# Designing a nanobody against a Hyphomicrobiales DNA primase

The target was DNA primase from Hyphomicrobiales, possibly a single domain of it: MKRRRINFERVASAALAAAPSIVSRWLPDGRREGVEWVARNPKRGDRRHGSLKINLSTGKWADFATGDGGRDLVALAAFLFDLKQPEAAEKVAGMLGVMAYDD

The starting nanobody, numbered sequentially along its chain, was: QVQLQESGGGLVQPGSSLRLSCAASGFTFSIYRMHWVRQAPGKGPEWVSSISGNGRTTNYATSVKGRFSISRDNPSKTLYLQMNSLRPEDSAVYYCARDDLFTLYPYSLSDLYRGQGTQVTVSS

Predicted complex (target, then binder):
Amino acid sequence: MKRRRINFERVASAALAAAPSIVSRWLPDGRREGVEWVARNPKRGDRRHGSLKINLSTGKWADFATGDGGRDLVALAAFLFDLKQPEAAEKVAGMLGVMAYDD
Amino acid sequence: QVQLQESGGGLVQPGSSLRLSCAASGFTFSIYRMHWVRQAPGKGPEWVSSISGNGRTTNYATSVKGRFSISRDNPSKTLYLQMNSLRPEDSAVYYCARDDLFTLYPYSLSDLYRGQGTQVTVSS
């Protein structure tokens, strides 16, 4: 019996192709610095600017103040919006008009 | 469960001020961009203002810029709209709305998560 599996790579690749549009929408107080989007981590109270960085070429991201990080924009969505990875992938896929599931 | 409850509306004379409040619950308030949207009778919804999750970036419709001020208090999960120099054309139901941050392209204001609204009437 075929199981519905989320194709995380397809969703992450589609998100990466739209990375500047996505990060500017999710983190509007950030700015582009070279290949990175640099922003405050909205989940931290201290609001120190520049601690959260997203590489727009790879989709990898990290918060240098907390050690949080992830491999792609699906993981970033999970982090920012308190979602589990499957739910984040479904929401990002819907945002981009791509299929989240394998055949 | 996501809830947004607006308050602070009323009947006032032109030139008056009002402060609207919106109590939020059921979601992590501090990460969501929030909006004020208003709707006059027989008209479509009109976007008024937005504020980023951390409160540092604000935007206003041209019709209210300089008169209205959006703010938020994340510890109390409350969104505000200070409305000064009110005009009869500001009369509307005002809605607090949560942005759908999973919409990349332009979208209808009807797609926002909004509360029940609070009536503002500006009349001589």
């Amino acid at each position: 019996m075929k199981r519905r599996r989320i194709n995380f790579e397809r969703v992450a690749s589609a998100a990466l192709a739209a990375a500047p549009s996505i990060v500017s929408r999710w983190l509007p107080d950030g700015r582009r610095e070279g290949v990175e989007w640099v922003a405050r981590n909205p989940k931290r109270g201290d609001r120190r600017h520049g601690s959260l960085k997203i590489n727009l070429s790879t989709g990898k991201w990290a918060d240098f103040a907390t050690g949080d990080g992830g491999r792609d924009l699906v993981a970033l969505a999970a982090f920012l919006f308190d979602l589990k990875q499957p739910e984040a992938a479904e929401k990002v896929a819907g945002m981009l008009g791509v299929m989240a599931y394998d055949d | 469960q996501v809830q947004l409850q607006e308050s602070g509306g009323g009947l006032v004379q032109p030139g008056s001020s009002l402060r609207l409040s919106c109590a939020a619950s059921g979601f992590t308030f501090s990460i969501y961009r929030m909006h004020w949207v208003r709707q006059a009778p027989g008209k479509g919804p009109e976007w008024v203002s937005s504020i980023s999750g951390n409160g540092r970036t604000t935007n206003y419709a041209t019709s209210v810029k300089g008169r209205f001020s959006i703010s938020r208090d994340n510890p109390s999960k409350t969104l505000y709209l200070q409305m000064n120099s009110l005009r009869p054309e500001d009369s509307a139901v005002y809605y607090c709305a949560r942005d759908d941050l999973f919409t990349l392209y332009p979208y209808s204001l009807s797609d926002l998560y909004r509360g029940q609204g609070t009536q503002v009437t500006v009349s001589s």

All structures and shifts in binding here were predicted by a computational model, not measured.

## The CDR3 tip and CDR2

The first design, F102Y/T103Y, was predicted to impair binding. In the starting nanobody, CDR3's F102 lay against the target's W26, A77, F81, K91, V92 and M95, a mostly hydrophobic helical surface, while the backbone of T103 hydrogen-bonded to target R25. The variant could not be placed reliably, so neither tyrosine could be singled out as the cause.

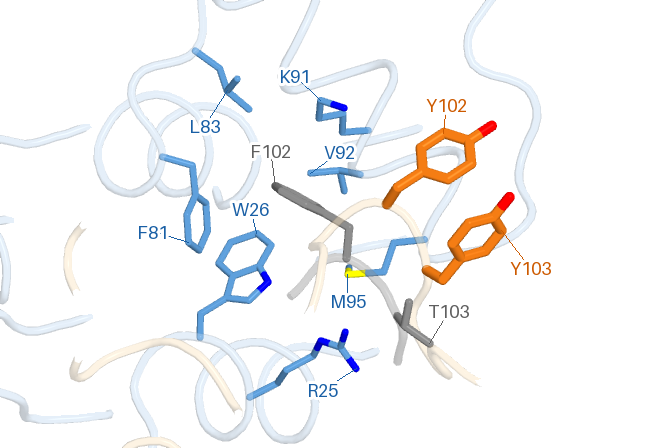
F102Y/T103Y, with old side chains in gray, new ones in orange and target residues, including R25, W26, F81 and M95, in blue. Only one of the repeated predictions is pictured each time, with dashes for its possible hydrogen bonds; the text counts only contacts that most of the models share.

With S52T/F102S, predicted binding was weaker than for the start. S52 in CDR2 had hydrogen-bonded to target D29. No dependable complex emerged, but serine at 102 probably left uncovered much of the surface that the phenyl ring had shielded from water.

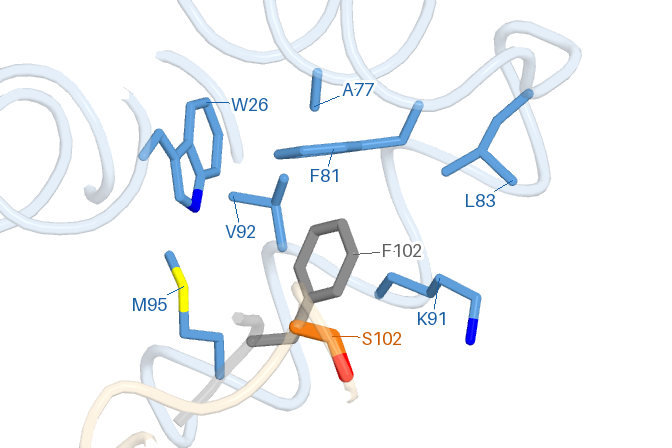
F102S beside the target's W26, F81, K91 and M95.

T28N/R56E left predicted binding about the same and was not kept. In CDR1, asparagine preserved threonine's hydrogen bond to target D82. In CDR2, R56 had rested against the similarly charged target R40. Glutamate formed a salt bridge there but also approached the target's negative D29, perhaps trading one repulsion for another. Binder T103 gained a hydrogen bond to target R25.

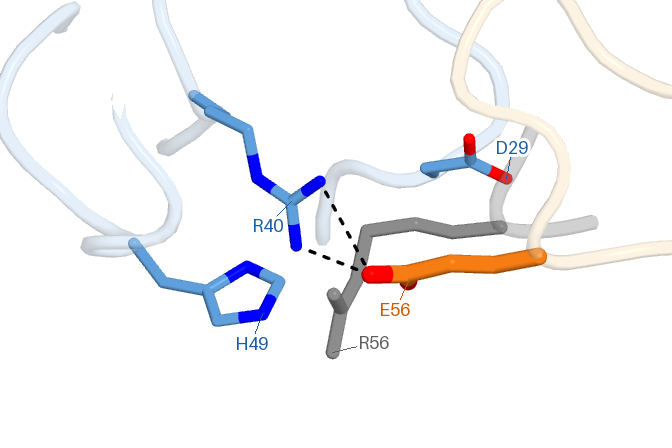
R56E with the target's D29, R40 and H49.

S52Y/N54D was predicted to diminish binding. Both original CDR2 residues had hydrogen-bonded to D29 in a target loop. The new contacts were uncertain, though tyrosine may have crowded the site, and aspartate would have brought like charges together.

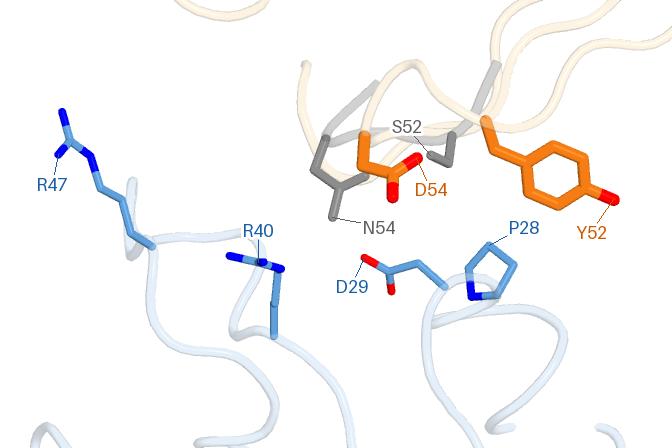
S52Y/N54D near the target's P28, D29, R40 and R47.

S52G/N54D also gave weaker predicted binding than the start, again without a trustworthy structure. Glycine could not crowd the site, but it lacked serine's hydroxyl for bonding to target D29. Losing S52, adding an acid at 54, or both could account for this result and the previous one.

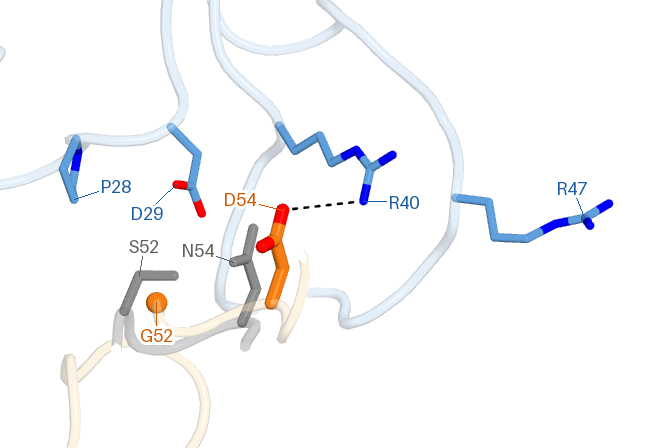
S52G/N54D near the target's P28, D29, R40 and R47.

## CDR1, CDR3 and the target's R25

R33Y/D100Q was predicted to impair binding. R33 in CDR1 had hydrogen-bonded to the backbone of target R25 despite their shared positive charge, and D100 in CDR3 had reached the same residue through its own backbone. The variant found no convincing placement. Removing an acid near the target's arginine may have contributed.

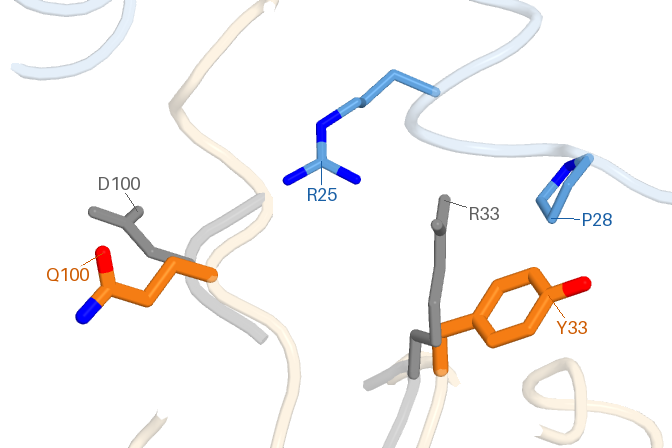
R33Y/D100Q beside the target's R25 and P28.

S30A/Y107S was predicted to improve binding and became the best design so far. In CDR1, residue 30 only grazed target P42, whether serine or alanine. In CDR3, Y107 had brushed target R25, while its replacement made no lasting contact. These marginal contacts did not explain the gain, but both changes were carried forward.

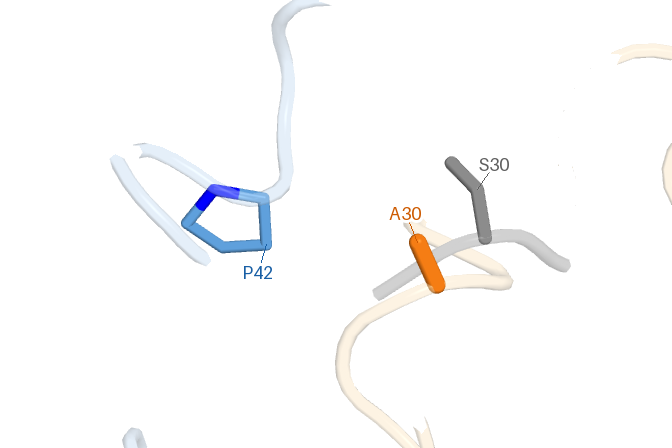
S30A next to the target's P42.

Against that new background, D100N/F102Y had weaker predicted binding. N100 retained the backbone hydrogen bond to target R25 but lacked a negative charge. Y102 still touched the target's F81 and K91, yet lost phenylalanine's contacts with W26 and M95, possibly because its hydroxyl was harder to bury. Binder R33 also no longer sat near target R25. Either change could have been responsible.

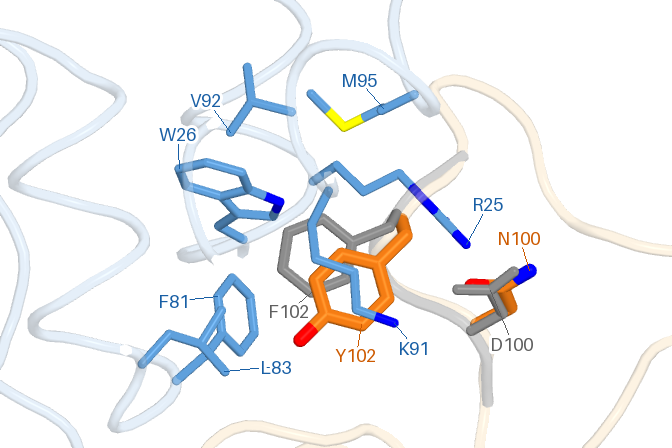
D100N/F102Y with the target's R25, W26, F81, K91 and M95.

Y32R/T103D was predicted to diminish binding sharply. Y32 in CDR1 had leaned on target F81, and T103 had made its backbone hydrogen bond to target R25. There was no reliable model of the new contacts, but both changes introduced charge beside a hydrophobic patch, where shedding water would probably be costly.

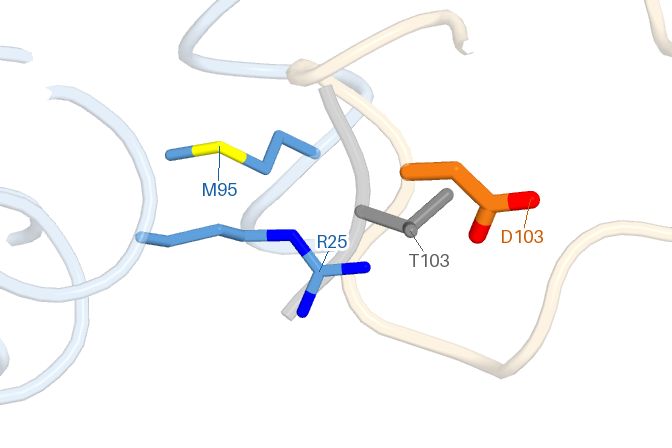
T103D with the target's R25 and M95.

Predicted binding was much weaker with N54Y/F102W. In the best design so far, N54 only skimmed target D29, while F102 nestled against the target's W26, F81, K91 and M95. Tryptophan may have been too large for that spot, although the complex was uncertain and the bulky tyrosine in CDR2 could also have mattered.

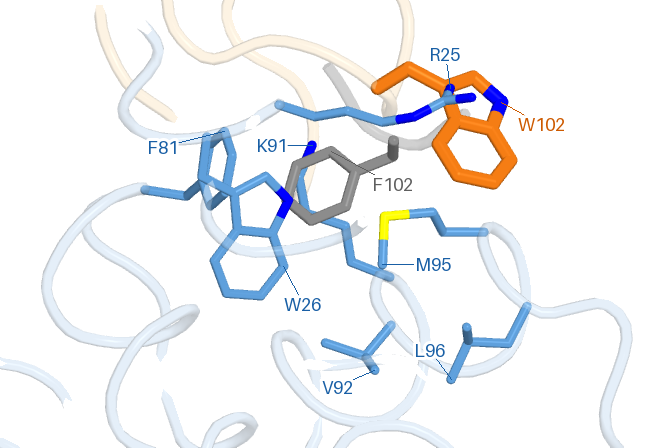
F102W among the target's W26, F81, K91, M95 and L96.

D99E/Y105E was predicted to boost binding greatly, and both changes joined S30A/Y107S in the best design so far. E99 kept the salt bridge to target R25 with a longer side chain. Y105 had lacked a stable contact, whereas E105 hydrogen-bonded to that arginine through its backbone. Binder L104 also gained contact with target L96 and lost it with S21. Longer reach and more negative charge around target R25 were plausible reasons, but neither change was tested alone.

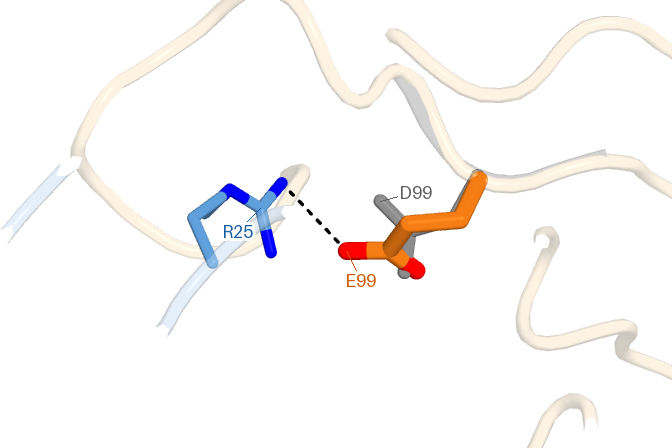
D99E beside the target's R25.

From there, E99M/T103D was predicted to impair binding severely. E99 had supplied the salt bridge to target R25, and T103 had hydrogen-bonded to it through both backbone and side chain. The variant could not be positioned with confidence. Methionine could not form a salt bridge, and an acid at 103 apparently did not compensate, suggesting that the placement of the charge mattered.

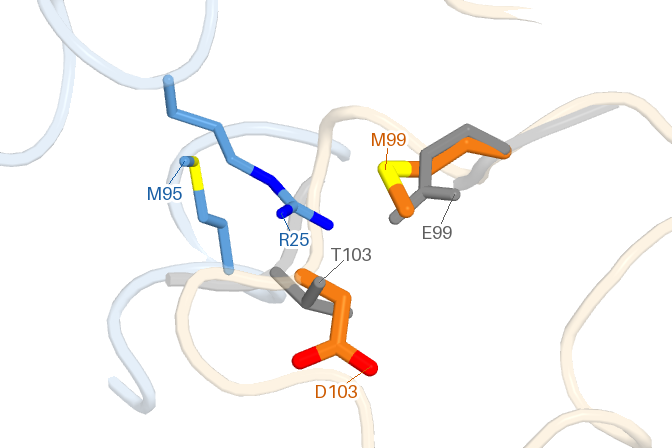
E99M/T103D with the target's R25 and M95.

With T28K/I31E in CDR1, predicted binding was weaker. T28 had hydrogen-bonded to target D82 and the backbone of L80, whereas lysine rested on target L83. I31 had covered the target's P42, L80 and F81; glutamate kept only F81 of these and formed a salt bridge with target K91.

Elsewhere, binder R56 gained contacts with the target's R40, G45 and D46, the last a salt bridge. However, binder Y32 and L101 left target F81, and E105 lost its bond to target R25. The new charge pairs seemingly did not repay the lost packing and hydrogen bonds.

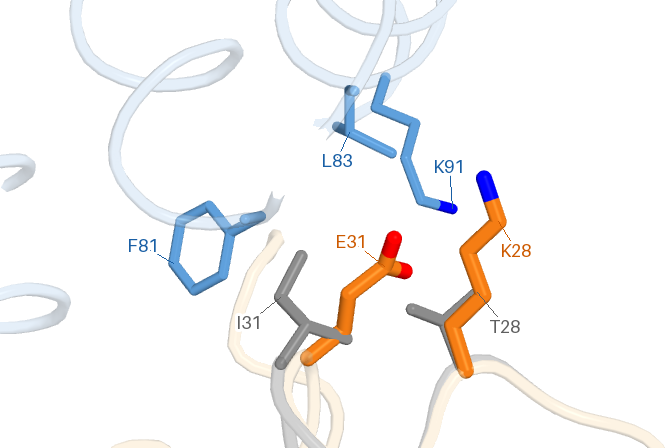
T28K/I31E near the target's F81, L83 and K91, with the old binder superimposed on the new pose.

R33Y/D100S made predicted binding far weaker. Tyrosine removed R33's positive charge from beside target R25 but found no consistent partner, and S100 kept the backbone hydrogen bond to that arginine. These contacts did not account for so large a loss. The original side chains may have helped to shape the binder's loops.

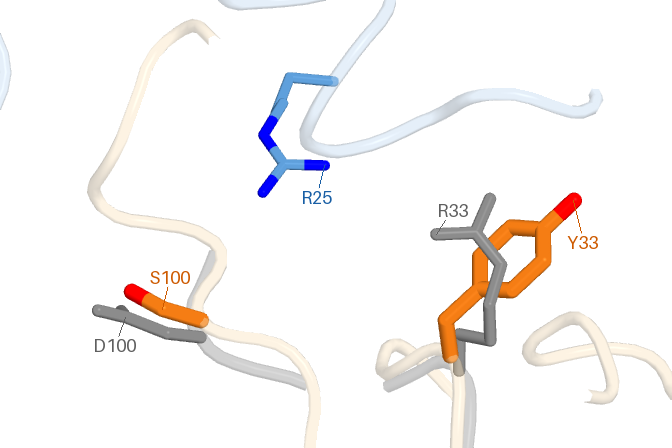
R33Y/D100S beside the target's R25.

## The hydrophobic patch and the target's D29 loop

N54Q/F102Y was predicted to diminish binding. Q54 engaged target D29 more closely than asparagine had, through packing and a backbone hydrogen bond. Binder R56 also met D29, and L104 picked up the target's S21 and I22. Y102, however, again kept the target's F81 and K91 while losing W26 and M95, which may have outweighed those additions.

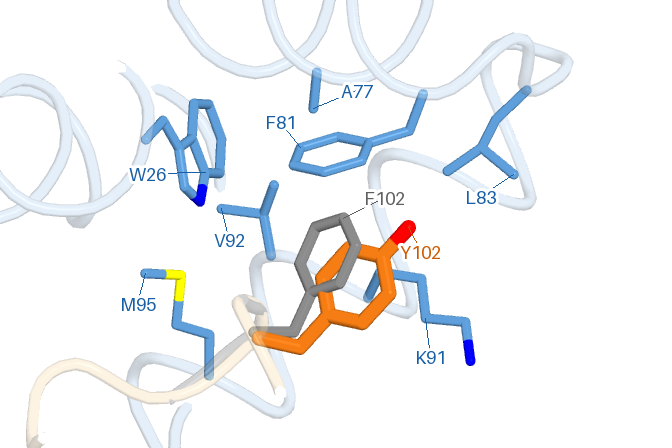
F102Y with the target's W26, F81, K91 and M95.

For D100I/S107K, predicted binding was much weaker. D100 had made its backbone hydrogen bond to target R25, which S107 scarcely reached. No credible arrangement was obtained, but removing an acid and adding a lysine probably made CDR3 less attractive to that arginine.

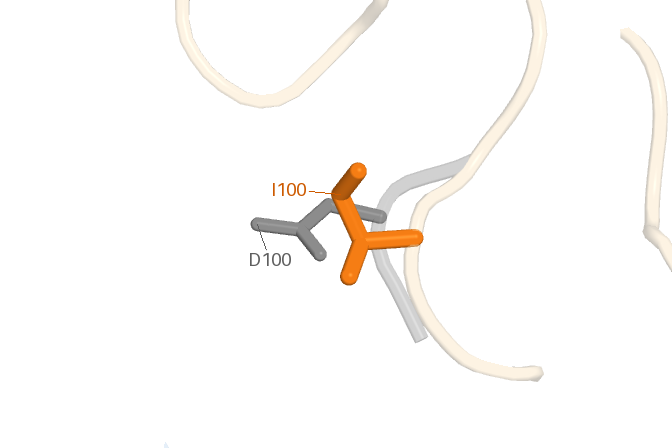
D100I, with the variant superimposed on the earlier design's pose and no target residue close enough to be drawn.

L104Q/S107Y was predicted to impair binding heavily. L104 had sat against the target's M95 and L96, a nonpolar surface likely to suit glutamine poorly. The other change restored the starting tyrosine at a position on the fringe of target R25. The variant's structure was uncertain, and the two effects could not be separated.

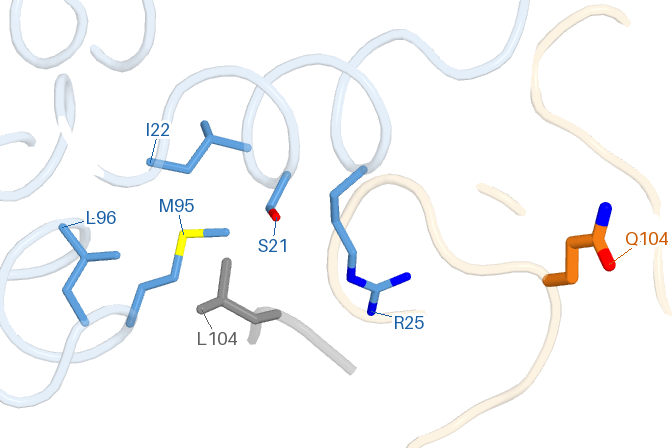
L104Q near the target's S21, I22, M95 and L96, with the variant superimposed on the earlier design's pose.

N54S/L101M gave stronger predicted binding, and both changes were kept. S54 turned a glancing contact with target D29 into a hydrogen bond, and binder S52 regained its own bond to D29. M101 preserved leucine's backbone hydrogen bond to target W26 and its contact with F81, but lay against W26 in place of R25. Binder A30 and R56 also settled against the target's P42 and R40, respectively. A compact hydroxyl group and a flexible hydrophobic chain may each have improved the fit.

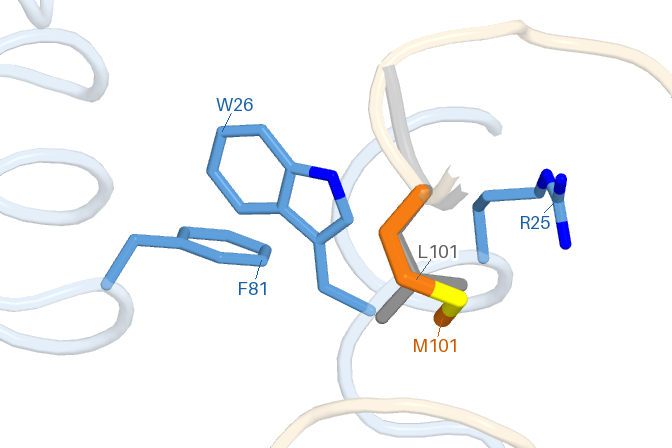
L101M beside the target's R25, W26 and F81.

R56K/F102Y left predicted binding essentially unchanged from the best design so far and was not adopted. K56 rested on target D29, where arginine had pressed against the positive R40. Y102 again lost the target's W26 and M95, but added L83 to F81 and K91. Binder I31 gained target W26, and M101 gained target R25. These contacts, or reduced repulsion at 56, may have offset any cost of the tyrosine.

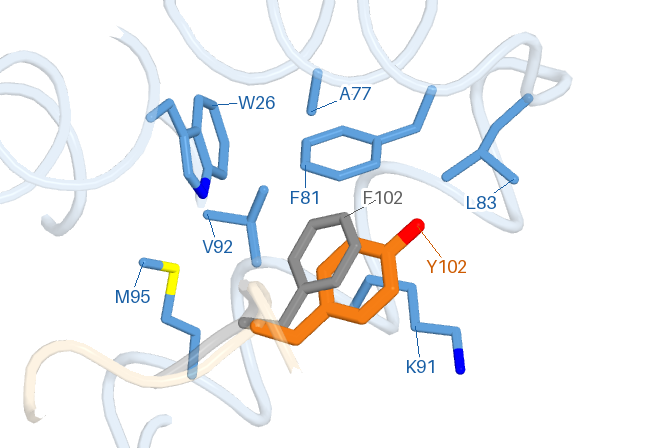
F102Y among the target's W26, F81, L83, K91 and M95.

## The whole interface

The best design overall carried S30A/N54S/D99E/L101M/Y105E/Y107S. Its interface was modelled with confidence, and its predicted binding was far stronger than that of the start.

Its sequence was: QVQLQESGGGLVQPGSSLRLSCAASGFTFAIYRMHWVRQAPGKGPEWVSSISGSGRTTNYATSVKGRFSISRDNPSKTLYLQMNSLRPEDSAVYYCAREDMFTLEPSSLSDLYRGQGTQVTVSS

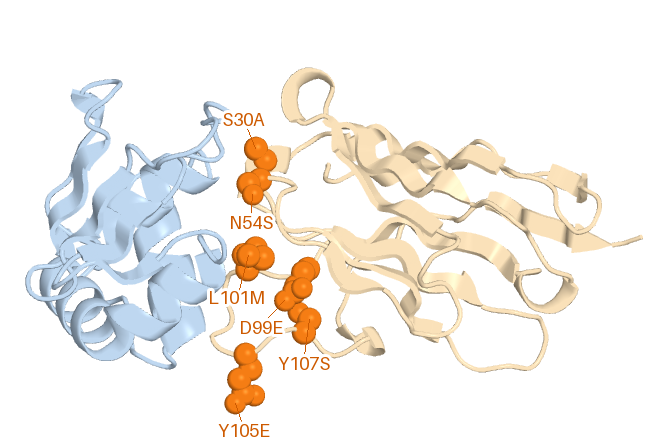
The final complex, with the target in pale blue, the binder in pale orange and side chains that differ from the start as orange spheres.

The predictions favored an acidic CDR3 around the target's R25, with glutamate at 99 forming a salt bridge and D100, T103 and E105 offering backbone hydrogen bonds. Every design that replaced D100 or T103 fared worse, although each also carried another change.

On the target's W26, F81, M95 and L96, they favored hydrophobic binder residues: methionine at 101, phenylalanine at 102 and leucine at 104, supported by I31 and Y32. Designs with tyrosine at 102 broke even at best, and those with serine or tryptophan lost ground.

Elsewhere, they favored small polar side chains, with binder S52, S54 and T57 bonding to target D29, and T28 to target D82. They argued against aspartate at binder positions 54 and 103, bulky rings at 52 and 54, and giving up the packing on target F81 in exchange for new salt bridges.